Reshaping a minibinder against ribosome-recycling factor

A phenylalanine on a loop, with an aspartate beside it and a pair of tyrosines nearby, marked the binding site on bacterial ribosome-recycling factor. A helical minibinder of 70 residues was varied against this surface, and each candidate was built on and compared with the best design so far, called the reference. All structures and shifts in binding were computed, and none was measured.

Target sequence: MIDDILKDTENRMQKSVDTIHQELAAIRTGRANPAILDSIKVEYYGSLIPLKQIANVATPDPRLLVVQVFDKSAVPAVDKAIKAADLGINPQADGNLVRLPIPPLTEERRRELVKYAHKIAEDGKIAVRNVRRDANDMLKELEKEHEISEDQSHDGMESVQKLTDKFIQEIDELFKKKEQEIMDE

Starting binder sequence: SMTNEERASLMVRAFAAVKSFFQNMEDPPKSREALEEIEELAKLMTPEELENLREFFRTEKEKYLERARQ

The two are predicted to dock like this:
Amino acid sequence: MIDDILKDTENRMQKSVDTIHQELAAIRTGRANPAILDSIKVEYYGSLIPLKQIANVATPDPRLLVVQVFDKSAVPAVDKAIKAADLGINPQADGNLVRLPIPPLTEERRRELVKYAHKIAEDGKIAVRNVRRDANDMLKELEKEHEISEDQSHDGMESVQKLTDKFIQEIDELFKKKEQEIMDE
Amino acid sequence: SMTNEERASLMVRAFAAVKSFFQNMEDPPKSREALEEIEELAKLMTPEELENLREFFRTEKEKYLERARQ
């Protein structure tokens, strides 16, 4: 009875933390990622085709994307398509290569991303505390119905608080790790 | 005569076949199949398209040889 409440509480708190982890991971930090080019289409023989059909994309460096174009005659079209995508990147064509230096985040943008990450973390803590409230309410109702003793209810609420503290600490650690990732740009 | 879309497809297929050839150099049946496809597609190409394919082939060959030295 109490063990079921604690198990459910832990599972719900873990799910809240997993959601926060996923939301923080989705924050882009400006490192080179070939996936940013996945949606780019290039005019080739008058048809629009995916860039990846006429080029390989590599990341030889965390701040550099290199597009190796299979057909040198397509390089101007690749350059044009990347510019039109408005990625904030200035492509640099060199033979059959198009180099895409990824600019570092501005100080202002870093602060914005840290603030956003902090809000995600704080909302997660609120969710964890709501799970605590629900668990404590269940324990109080079981005590009122004489299903558990006053001592058992107290011990259960203490166990819920320990879970709460554990998962709030995990959220803090996830936030600090993301903050460090953003600031090390 | 071939449409623009058909020409784009021809060239895209040819580039993929060249990549397959060098990726499968240690598997003679697969590399031979890729080479045969390159030869068949080349028959449909203009001189300009053939030059582009030859240049790509040369680039992929250089990459393959570079890896083999390591």

From the binder's first helix, N4, R7 and M11 gathered around target Y45, V12 met target Q53, and F15 and K19 lay against target F70. From its third helix, F56 also met F70, while E49, N52 and K63 formed hydrogen bonds to target Y45, D71 and Q68, respectively.

The first candidate, F15L+N52I, ranked far lower than the start. Binder F15 had rested on target F70 and D71, and N52 had bonded to D71. Leucine lacks an aromatic face and isoleucine has no side-chain hydrogen bond donor, so either change could have mattered. The candidate had no reliable placement from which to read new contacts.

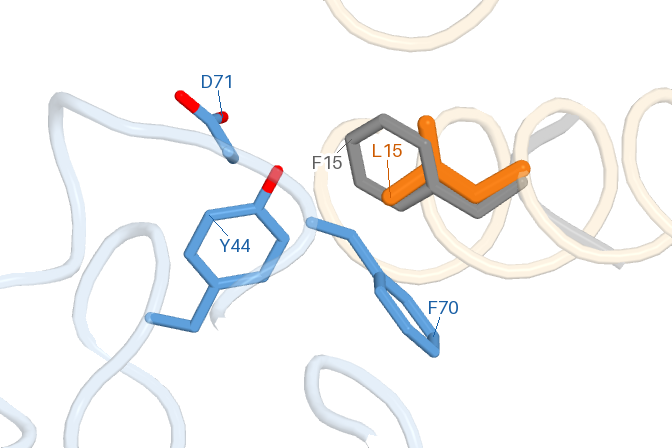
F15L near target Y44, F70 and D71, overlaid on the reference pose, with the old side chain gray, the new one orange and target residues blue. Throughout, dashed lines are the polar contacts of just the one model drawn; only those that persist from model to model count as bonds in the text.

A8L+K19I was predicted to diminish binding greatly, and its position on the target was uncertain. Binder A8 had only grazed target Y44 and Y45, while K19 had hydrogen-bonded to target N56. Leucine may have crowded the tyrosines, and isoleucine offered no polar tip.

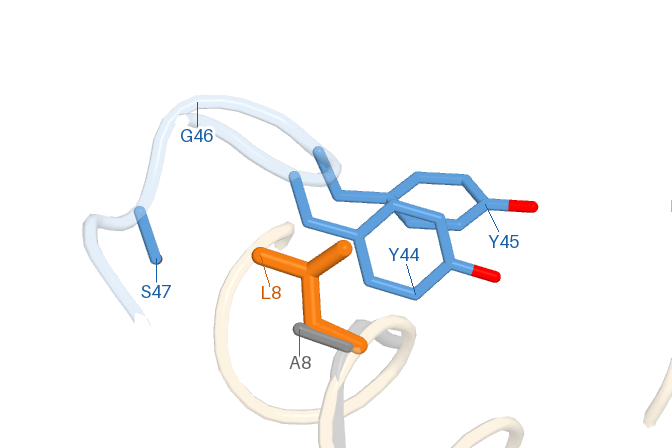
A8L overlaid on the reference pose, near target Y44, Y45 and S47.

For K19H+K63L, the predicted effect was strongly negative. Both binder lysines had reached amides on the target's strands, N56 and Q68. The shorter replacements may have been unable to span those gaps, although no dependable complex emerged to show it.

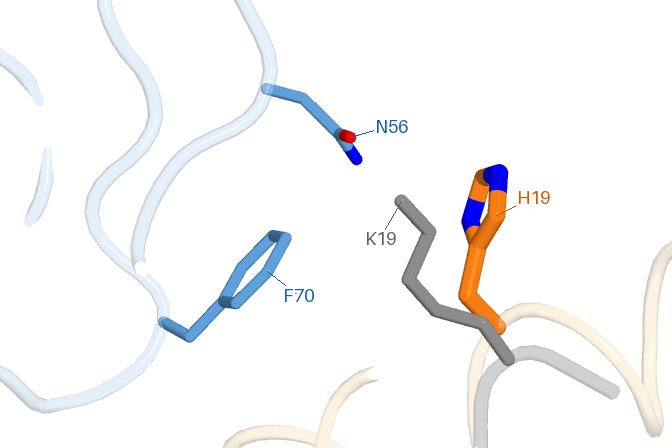
K19H beside target N56 and F70.

E60L+K63V was computed to be highly unfavorable. Binder E60 had brushed target Q68, the hydrogen bond partner of K63. Two hydrocarbon side chains now stood in place of charged ones, perhaps a poor match for a polar amide, and the binder found no clear orientation.

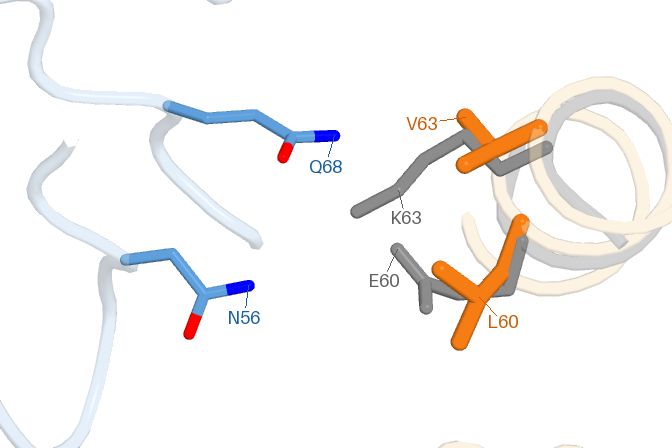
E60L+K63V overlaid on the reference pose, near target N56 and Q68.

N4D+T59I ranked far below the reference. Binder N4 had leaned on target Y45, and T59 had lightly touched target Q68 and N96. One change added negative charge beside a ring and the other added nonpolar bulk, but without a trustworthy structure the cause remained open.

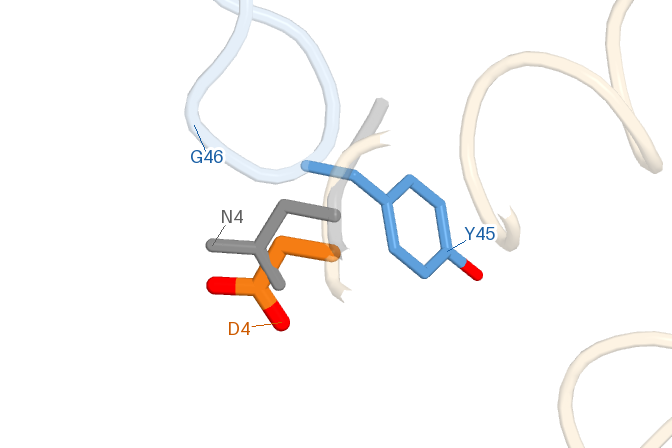
N4D beside target Y45 and G46.

F15L+K63P was predicted to diminish binding sharply and gave no settled complex. The binder again lost the ring that met target F70 and D71, along with its bond to target Q68. Proline, which lacks a backbone amide hydrogen, may also have disturbed the third helix.

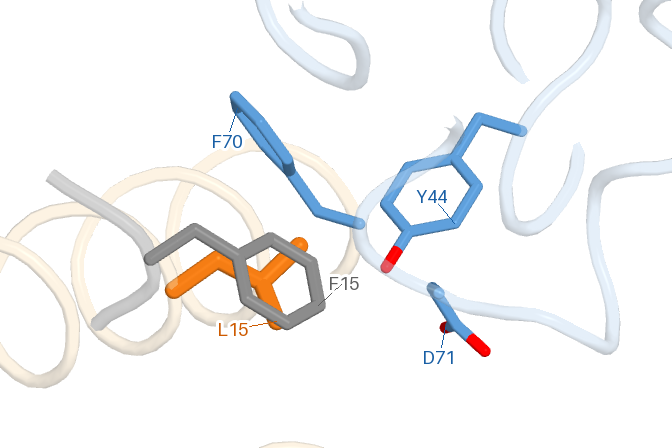
F15L beside target Y44, F70 and D71.

The predicted effect of A8V+E49H was negative. Both binder positions faced target Y45, which A8 had skimmed and E49 had held through packing and a hydrogen bond. The new contacts were uncertain, but histidine may have replaced the carboxylate poorly, and valine is less suited to helices than alanine.

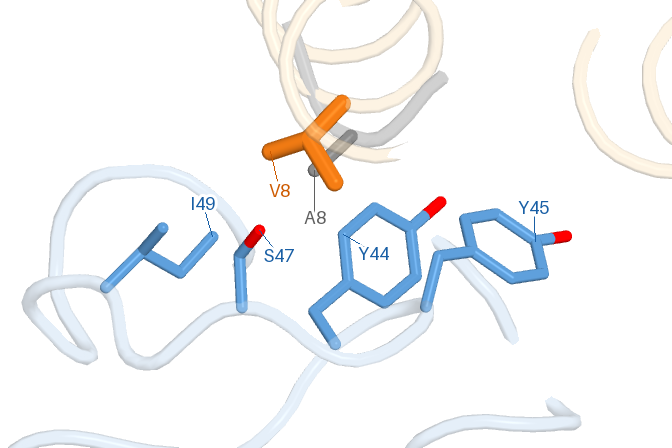
A8V among target Y44, Y45, S47 and I49.

R7Q+E55D ranked lower and could not be placed reliably. Binder R7 had lain against target Y45, while E55 had scarcely reached target K72. Both side chains became shorter, and glutamine gave up the flat, charged group with which arginine often stacks on aromatic rings, one plausible cost.

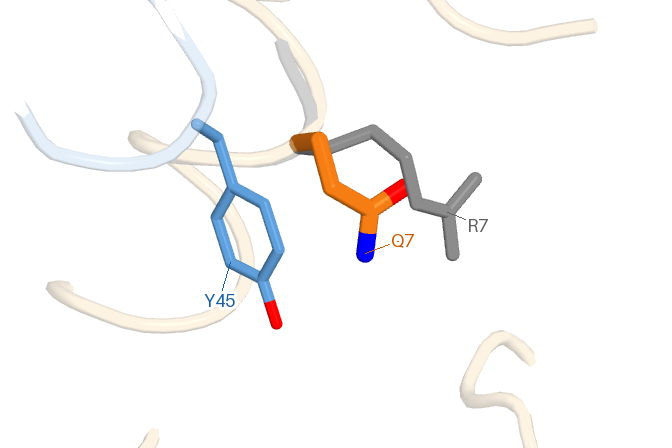
R7Q beside target Y45.

M11K+F15N was computed to be very unfavorable. Binder M11 had nestled against target Y44 and Y45, and F15 against F70 and D71. No convincing arrangement remained, probably because charged and polar groups had replaced the nonpolar surface covering the target's rings.

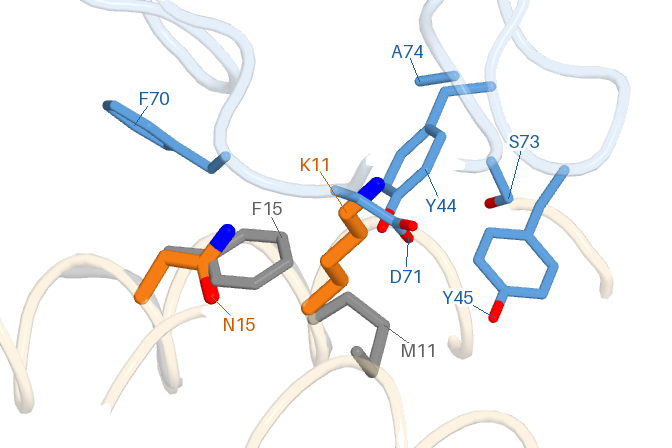
M11K+F15N overlaid on the reference pose, near target Y44, Y45, F70 and D71.

With A8L+E55Q, the predicted effect was strongly negative, and the binding geometry was unresolved. Neither original binder residue had made more than glancing contact. Every enlargement of A8 had now accompanied a loss, suggesting little room beside target Y44 and Y45, though each had come with a second change.

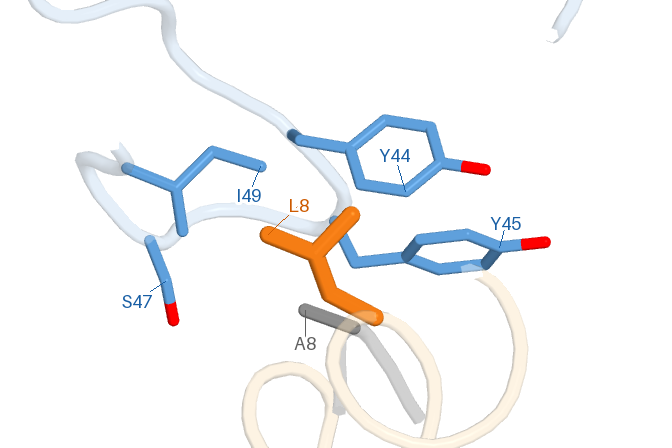
A8L overlaid on the reference pose, near target Y44, Y45, S47 and I49.

M11R+K63R ranked much lower, with no credible fit to the target. Arginine could in principle have kept the bond from binder position 63 to target Q68. The likelier difficulty was at position 11, where a charge again replaced methionine against the target tyrosines.

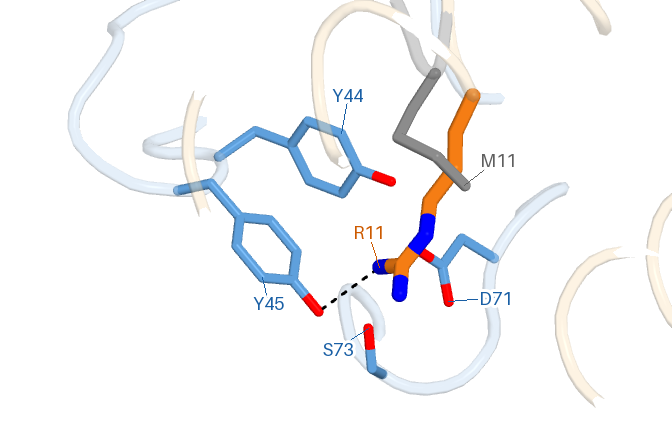
M11R among target Y44, Y45, D71 and S73.

N52A+K63A was predicted to boost binding and became the reference. The hydrogen bonds to target D71 and Q68 both disappeared: binder A52 only brushed target F70 and D71, and A63 made no lasting contact. These contacts did not explain the gain, but they showed that both bonds were dispensable in the model. Alanine's preference for helices may have helped.

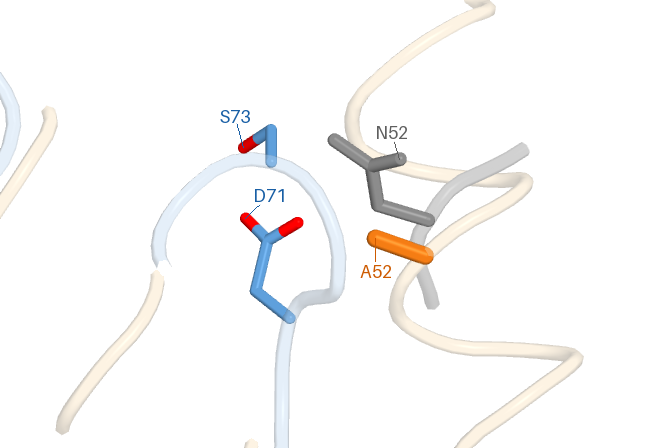
N52A beside target D71 and S73.

Against this reference, K19M+T59S was computed to be highly unfavorable and had no well-defined placement. Binder K19 had bonded to target N56 and lain on F70, whereas T59 had just grazed target Q68. Methionine kept much of lysine's length without its charged tip, hinting that the tip mattered, although the serine could have contributed.

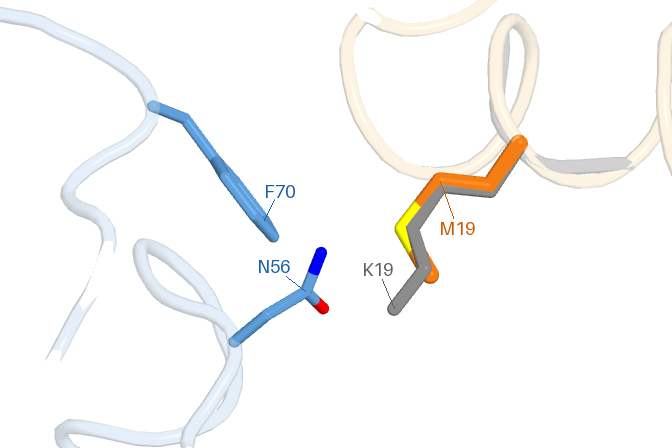
K19M overlaid on the reference pose, near target N56 and F70.

N4T+F15I was predicted to diminish binding severely, leaving the new contacts unknown. Binder N4 had touched target Y45, and F15 had sat among target Y44, F70 and D71. Leucine, asparagine and isoleucine at position 15 had all appeared in much poorer candidates, consistent with a need for the broad ring, though none was tested alone.

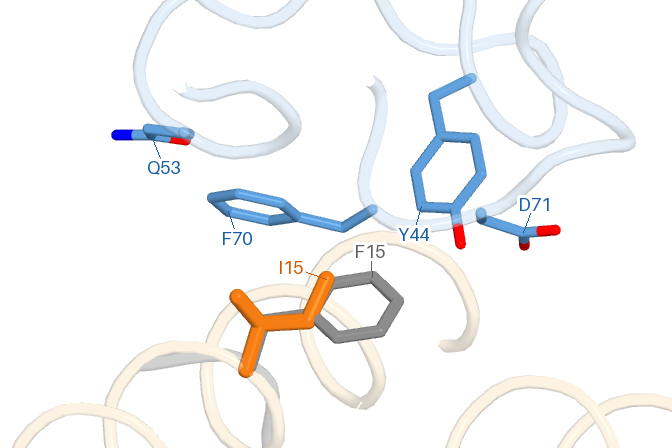
F15I overlaid on the reference pose, near target Y44, Q53, F70 and D71.

P29R+F56A ranked far higher and was carried forward. Binder position 29, in the second helix, had no persistent target contact before or after, while A56 still met target F70 as the phenylalanine had. Around it the interface shifted: binder V12 gained packing against target I49, A52 against D71, and E55 against F70. Meanwhile binder M11 left target Y45, F15 left D71, and K19 lost its bond to N56. Removing a bulky ring may have let the third helix settle more closely around F70, but an indirect effect of P29R could not be excluded.

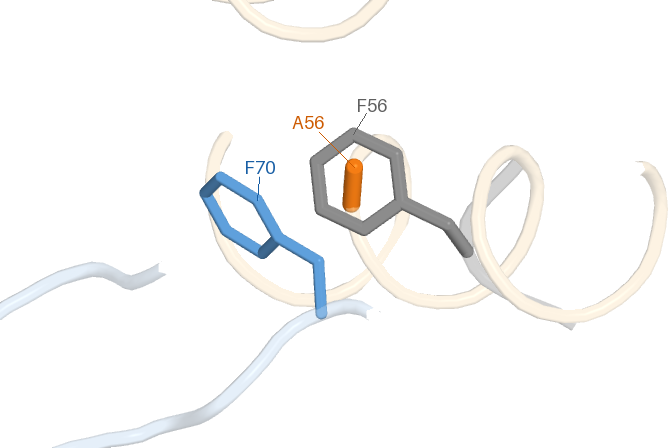
F56A beside target F70.

The predicted effect of K19R+T59I was positive, making it the new reference. Binder K19 had been left resting on target F70, whereas R19 hydrogen-bonded to the backbone of target K52 and A55. Arginine's forked tip carries several donors and is well suited to bridging carbonyls. Binder I59 kept threonine's contacts with target N56, Q68 and F70 while offering more nonpolar surface, and binder E55 gained a bond to target N96. Either change may have helped. T59I had earlier appeared in a much poorer candidate, so its partner change or the surrounding interface evidently mattered.

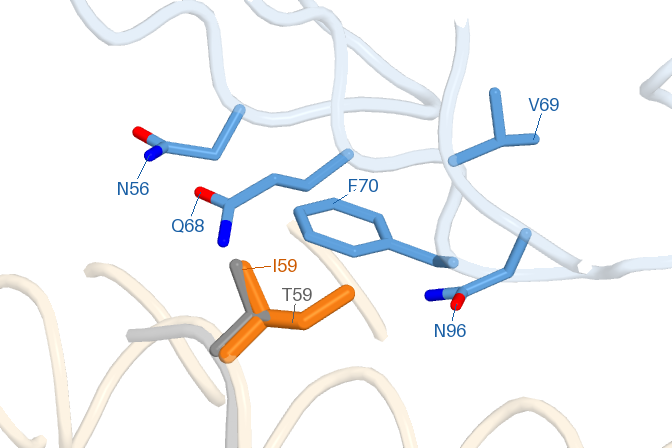
T59I among target N56, Q68, F70 and N96.

R19Y+E55I was computed to be unfavorable. Binder Y19 lost the bonds to the target backbone and found no stable contact in their place. Binder I55 still lay against target F70 but no longer touched or bonded to N96. The loss of these polar links was the likely cost.

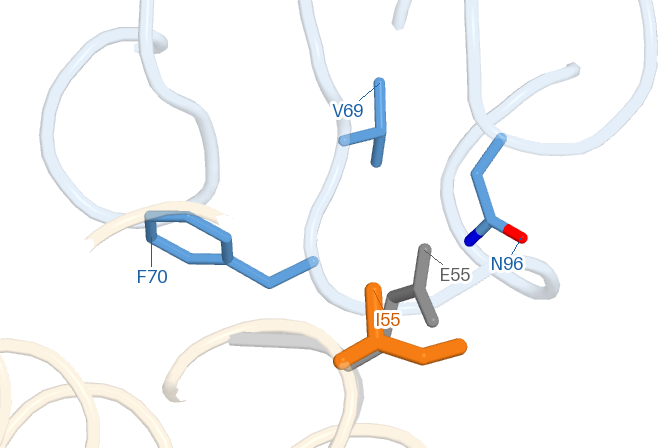
E55I beside target V69, F70 and N96.

A8E+V12A ranked far lower and yielded no reliable complex. In the reference, binder A8 sat against target Y45, and V12 against target I49 and Q53. Glutamate probably brought bulk and charge into a tight space, while alanine may have left I49 poorly covered.

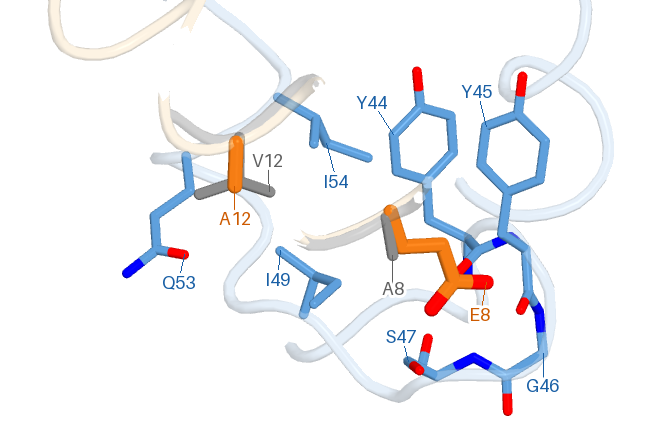
A8E+V12A overlaid on the reference pose, near target Y44, Y45, I49 and Q53.

The best design overall carried K19R+P29R+N52A+F56A+T59I+K63A. It ranked far higher than the start, and its interface was predicted with confidence.

Final binder sequence: SMTNEERASLMVRAFAAVRSFFQNMEDPRKSREALEEIEELAKLMTPEELEALREAFRIEKEAYLERARQ

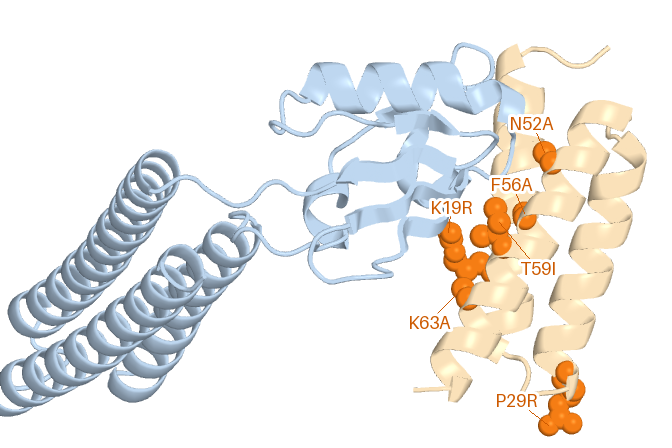
The final complex, with the target pale blue, the binder pale orange and side chains that differ from the start as orange spheres.

The predictions favored a binder that covered the target's aromatic residues while leaving them room. At target Y44 and Y45, this meant a small A8 and a nonpolar M11, flanked by binder N4, R7 and the hydrogen-bonding E49. Binder V12 supplied nonpolar packing against target I49 and Q53, and the aromatic F15 spanned target Y44, I54 and F70. Around target F70 and D71, the preferred combination was alanine at binder positions 52 and 56 with isoleucine at 59. The favored polar links ran from a long, positively charged R19 to the target backbone and from binder E55 to target N96.

The predictions disfavored designs that enlarged binder position 8, put a positive charge at 11, removed the ring at 15, or had a residue other than lysine or arginine at 19. Because all changes came in pairs, these preferences remained inferences, best supported where several candidates agreed.